Researcher: The site on this target, a bacterial transcriptional activator domain-containing protein from Candidatus Sungbacteria, mixes greasy leucines and methionines with charged side chains. A binder has to cover the former while giving the latter partners or water.

The target sequence is: MTLWHRTLSGERWATFSASKQVLMIGTELMRGQRWQELGDDEEARRSSERALELIDLTVADNRWRGKRVSLLRLRESLAEAYLNPREKPFRVLYERSLELASTGHDLDPG

The starting 64-residue minibinder is: MMTPAEKIYELMAEVADALQGELYSASNPSPEEREEYEKASDEIYDKYIDRLLALLKALKEEKR

Structure prediction before any mutation:
């Protein structure tokens, strides 16, 4: 079973600000980077699974309709890292999440 | 001093450290343990989110 977020429905996820959604994704990417630096590929893959779940919830959130290309590009790169963990791909993915976090802030009311 | 991007990285590292303490095990956590992790995660983000959002605003102003 690869479902990590049992109580986190799309409805509950939508109550979070778009900025918070992407910051949570970025945190999992940073955790994956740290596991990779420790040489623990299994835990790095678990961080990727958690981040992929959060990205999928975010893509399904209609607030992102006009920005889904960037989310899906990040998802594609992360899925590649999940299948073949590398020394540095998580840092690049984290930096991409920061760009999305700036976009998410623009999408938030007020 | 530090740029907004560097400050965000450091603050995200604090969040990552806090989350690591809550779900450190490499084993498959039970459904109850996952729910407890999600609750602790919410509390951790509540402590940091205002500072993170302020830094995102500063980063957006820098890009202007």
């Amino acid at each position: 079973m690869t479902l990590w977020h049992r109580t986190l429905s799309g409805e509950r996820w939508a109550t979070f600000s778009a900025s918070k959604q992407v910051l949570m994704i970025g945190t999992e990417l940073m955790r994956g980077q740290r596991w990779q630096e420790l040489g623990d590929d299994e835990e790095a893959r678990r961080s990727s699974e958690r981040a992929l779940e959060l990205i999928d919830l975010t893509v399904a959130d209609n607030r992102w309709r006009g920005k889904r290309v960037s989310l899906l590009r990040l998802r594609e790169s992360l899925a590649e890292a999940y299948l073949n963990p590398r020394e540095k791909p998580f840092r690049v993915l984290y930096e991409r999440s920061l760009e999305l976090a700036s976009t998410g802030h623009d999408l938030d009311p007020g | 001093m530090m740029t907004p991007a560097e400050k965000i990285y450091e603050l995200m590292a604090e969040v990552a450290d806090a989350l690591q303490g809550e779900l450190y095990s490499a084993s498959n956590p039970s459904p109850e343990e996952r729910e407890e992790y999600e609750k602790a995660s919410d509390e951790i983000y509540d402590k940091y989110i205002d500072r993170l959002l302020a830094l995102l605003k500063a980063l957006k102003e820098e890009k202007r």

Modeller: All structures and binding changes here are computed, reflecting how a structure prediction rates each variant's interface, and none is measured. Each round edits the best binder so far, called the reference.

Researcher: What does S25E do in the loop between the binder's helices?

Modeller: Predicted binding is essentially unchanged, so the reference stays. Ser25 only grazes target Glu43, and glutamate finds no lasting partner, suggesting a position that contributes little.

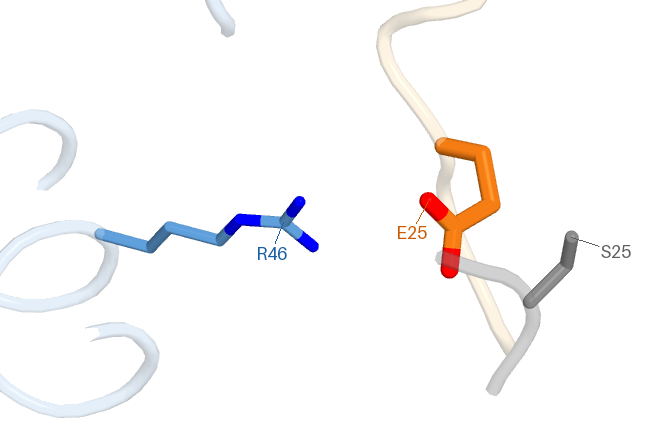
S25E with target Arg46, the old binder overlaid on the new pose, with the old side chain gray, the new orange and target residues blue. In every panel, a dashed line is a polar contact in that particular model; the text follows the consensus of the predictions, so the two can differ.

Researcher: And V15S, in the first helix?

Modeller: It is predicted to impair binding and is dropped. Val15 brushes target Thr27, whereas serine hydrogen-bonds to it, but binder Met12 loses its packing on target Thr27 and Met30. The new bond may not repay the cost of taking a hydroxyl out of water.

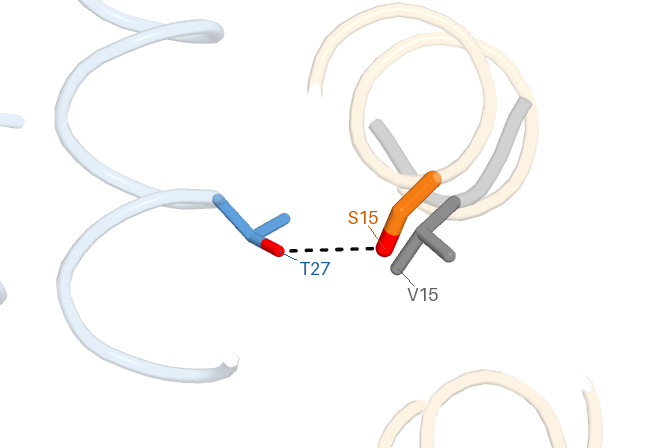
V15S with target Thr27.

Researcher: How does Y45I fare in the second helix?

Modeller: It comes out behind in the prediction, so tyrosine stays. Tyr45 lies against target Lys20, Met24 and Thr27, hydrogen-bonding to the threonine. Isoleucine touches target Lys20, Leu23 and Met24 but loses Thr27, so tyrosine's reach and hydroxyl probably matter.

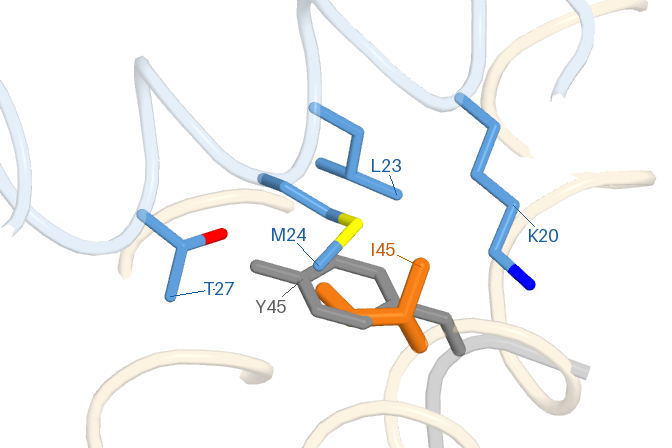
Y45I with target Lys20, Leu23, Met24 and Thr27.

Researcher: Back in the loop, what about S25D?

Modeller: The predicted effect is neutral, and serine remains. Aspartate sits near the like charge of target Glu43 without evident penalty, perhaps because water screens the repulsion.

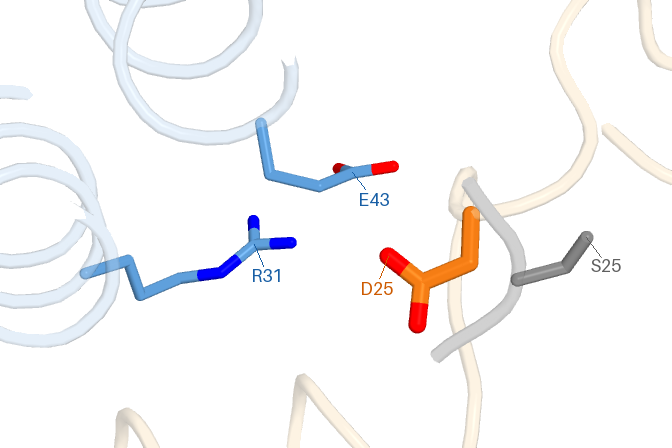
S25D with target Arg31 and Glu43.

Researcher: What happens with L56Y, late in the second helix?

Modeller: The predicted effect is strongly negative, and the edit is discarded. Leu56 nestles against target Leu23 and Ala101. Tyrosine may be too bulky there, though the variant cannot be placed reliably enough to show a clash.

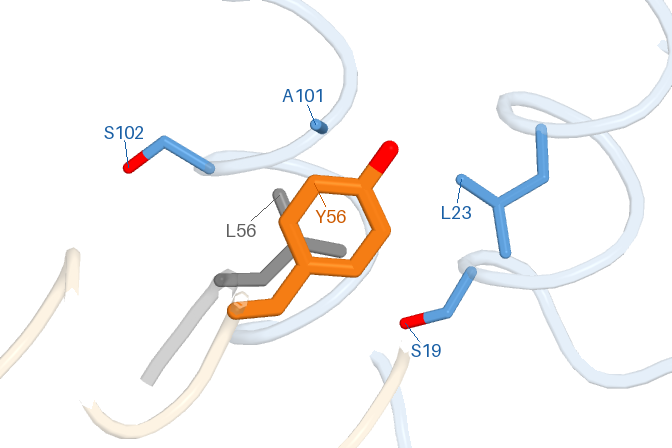
L56Y with target Ser19, Leu23, Ala101 and Ser102.

Researcher: And L52Q, a turn earlier?

Modeller: It falls far behind in the prediction, so leucine stays. Leu52 rests on target Leu23, and a polar amide plausibly suits that greasy contact poorly. The variant's binding geometry is uncertain, so this remains an inference.

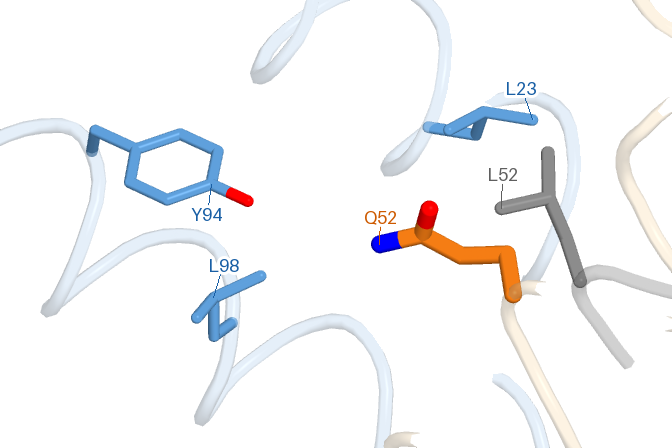
L52Q with target Leu23, Tyr94 and Leu98.

Researcher: What about R34Y, early in that helix?

Modeller: It comes out level in the prediction and is not kept. Binder Arg34 hydrogen-bonds to the backbone of target Leu3. Tyrosine bonds to the backbone of target Trp4 instead and packs against Trp4 and His5. Losses elsewhere, including binder Leu19 against target Arg31, may offset that.

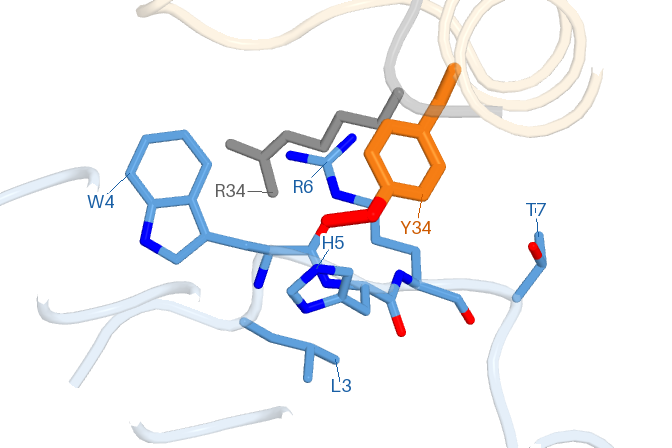
R34Y with target Leu3, Trp4, His5, Arg6 and Thr7.

Researcher: How does E38D, one turn along, compare?

Modeller: Predicted binding hardly moves, and the reference stands. Glu38 makes a salt bridge with target Arg12 and hydrogen bonds along target Arg6 to Leu8. The shorter aspartate keeps only a bond to target Thr7. The contacts don't explain why this costs so little.

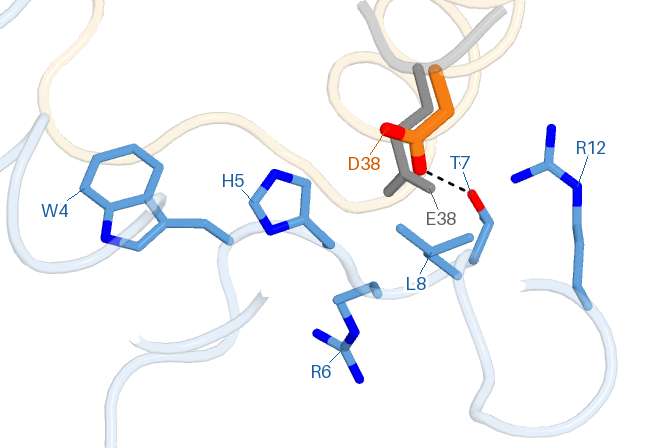
E38D with target Trp4 through Leu8, and Arg12.

Researcher: What does M12T do in the first helix?

Modeller: It is predicted to improve binding and becomes the reference. Met12 spreads across target Leu23, Gly26, Thr27, Met30 and Tyr94, while threonine touches only Thr27 and Met30. Binder Lys60 gains contact with target His105, and binder Glu38 loses its salt bridge. A smaller side chain might let the helices settle better, but the contacts alone don't account for the gain.

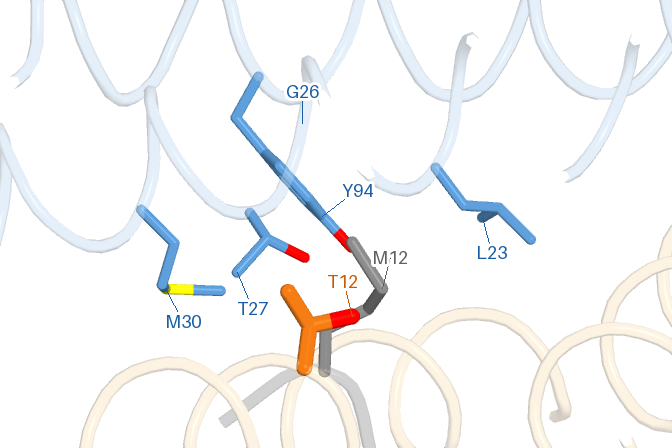
M12T with target Leu23, Gly26, Thr27, Met30 and Tyr94.

Researcher: And I8K, a turn before it?

Modeller: It is predicted to impair binding severely and is dropped. Ile8 leans on target Leu98, while the lysine variant has no dependable placement. Burying a charge against leucine is a likely cost.

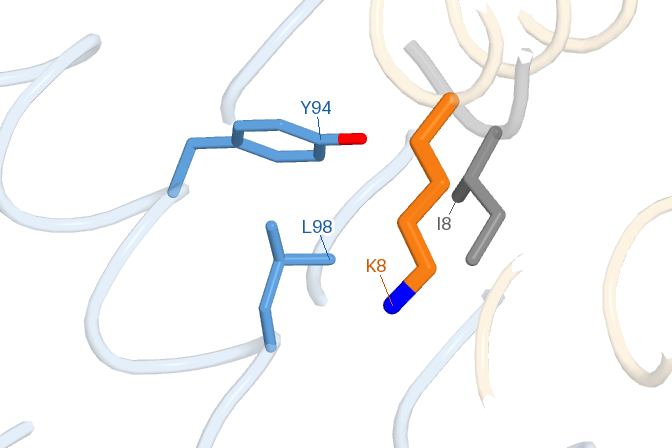
I8K with target Tyr94 and Leu98.

Researcher: What about I8L at the same position?

Modeller: This comes out ahead in the prediction and joins M12T in the reference. Leucine keeps the contact with target Leu98, while binder Ala13, Tyr45 and Leu53 gain packing on target Met30, Lys20 and Leu23, respectively. Staying hydrophobic with different branching may seat both helices more closely.

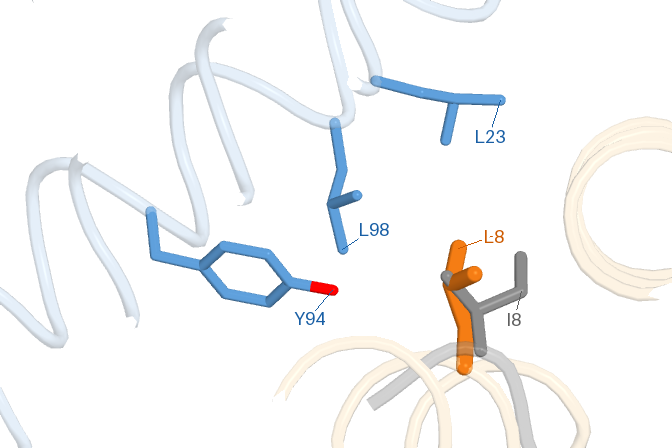
I8L with target Leu23, Tyr94 and Leu98.

Researcher: How does L23D fare in the binder's loop?

Modeller: The prediction is about the same, so it is not adopted. Binder Leu23 skims target Arg31, Glu43 and Arg50. Aspartate forms a salt bridge with Arg31 but also approaches Glu43, so attraction and repulsion may cancel.

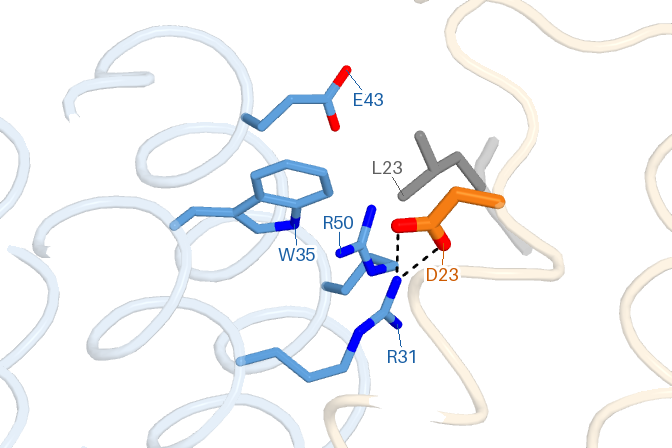
L23D with target Arg31, Trp35, Glu43 and Arg50.

Researcher: And D42F, midway along the second helix?

Modeller: The predicted effect is negative, and aspartate stays. Phenylalanine trades a salt bridge with target Arg12 for packing on target Leu8, Phe16 and Met24, and binder Tyr45 loses its hydrogen bond to target Thr27. The added packing and new hydrogen bonds elsewhere apparently fail to compensate.

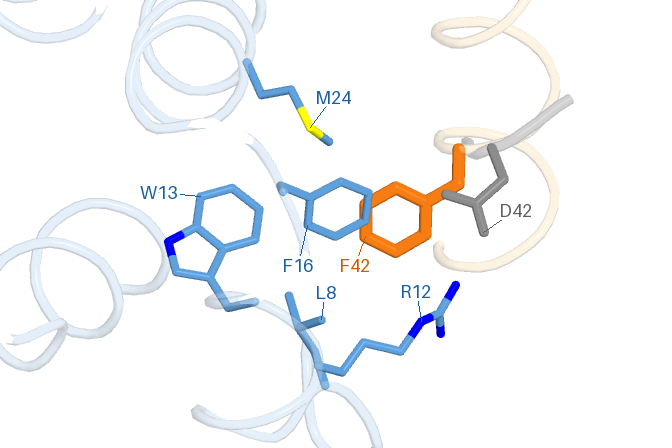
D42F with target Leu8, Arg12, Trp13, Phe16 and Met24.

Researcher: What happens with L19V, near the end of the first helix?

Modeller: It comes out far behind in the prediction and is discarded. Leu19 packs against target Arg31 and hydrogen-bonds to it through the binder's backbone. Valine keeps only the packing. Its shorter reach and weaker preference for helices may contribute, though the contacts hardly explain so large a drop.

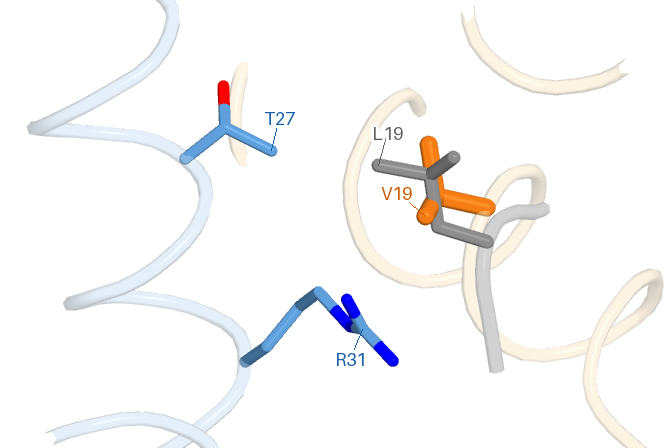
L19V with target Thr27 and Arg31.

Researcher: What about K60I, toward the binder's C-terminus?

Modeller: The predicted effect is positive, and the edit enters the reference. Lys60 touches target His105 and forms a salt bridge with target Asp106. Isoleucine gives up the bridge and lies against target Ala101, Ser102 and His105. Covering that surface is probably worth more than a charge pair competing with water.

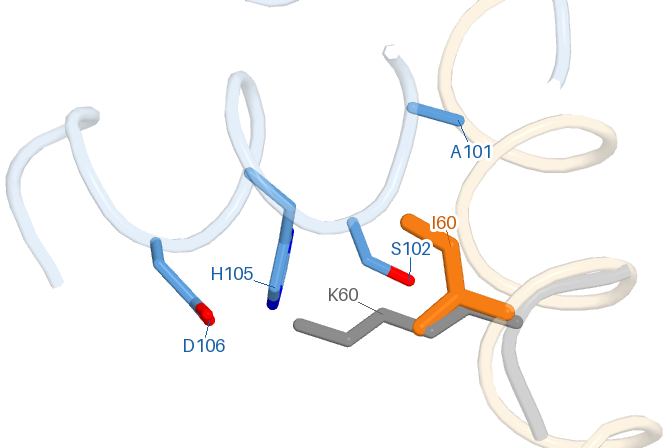
K60I with target Ala101, Ser102, His105 and Asp106.

Researcher: And Q20N, in the first helix?

Modeller: Predicted binding holds steady, so glutamine remains. Both amides pack against and hydrogen-bond to target Arg31 and Trp35. Asparagine adds a bond to that arginine's backbone, perhaps balanced by the hydrogen bonds lost from binder Leu19 to target Arg31 and from binder Tyr24 to target Glu53.

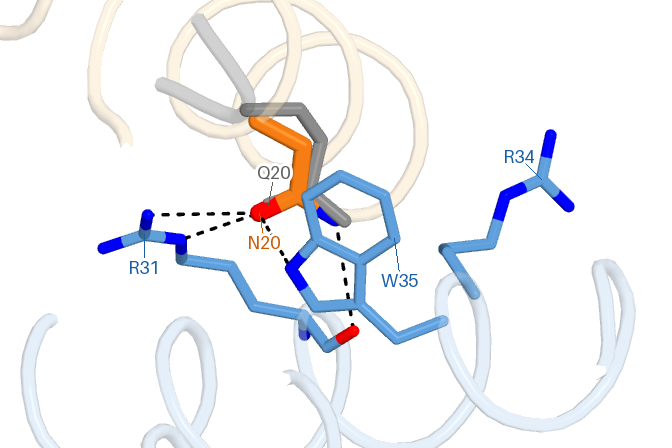
Q20N with target Arg31, Arg34 and Trp35.

Researcher: Which design is best overall?

Modeller: The one carrying I8L/M12T/K60I, which is predicted to bind far better than the start and has a confidently modelled interface.

Its sequence is: MMTPAEKLYELTAEVADALQGELYSASNPSPEEREEYEKASDEIYDKYIDRLLALLKALIEEKR

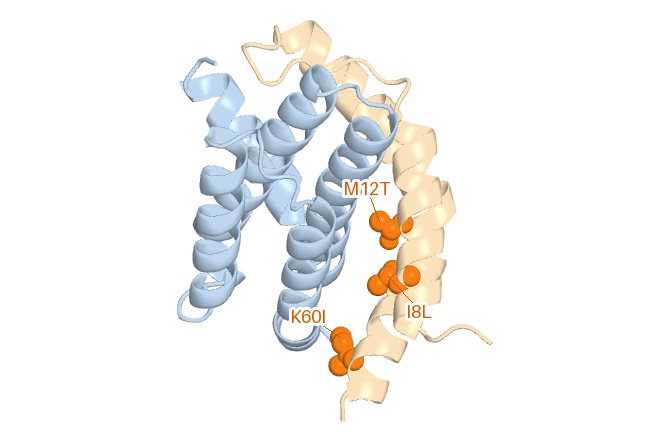
The final complex, with the target pale blue, the binder pale orange and the side chains of I8L/M12T/K60I as orange spheres.

Researcher: So what does this target want from a binder?

Modeller: The predictions favor aliphatic side chains over the target surface formed by Leu23, Leu98 and Ala101: leucine at binder positions 52 and 56, and isoleucine at 60. Leucine is also favored at 8, though possibly indirectly, since binder Leu59 is the residue against target Leu98 in the final model. Facing target Thr27 and Met30, the binder does best with compact Thr12 and nonpolar Val15.

Around that core, the predictions favor binder Tyr45 reaching target Thr27, binder Asp42 pairing with target Arg12, and binder Leu19 against target Arg31. Either amide serves at binder position 20, and the edits tried at 23, 25, 34 and 38 make little difference.

They disfavor lysine at binder position 8, polar replacements at 15 and 52, aromatic rings at 42 and 56, and shorter, beta-branched residues at 19 and 45. Extra contacts alone are a poor guide, as shape and chemical match appear to matter more.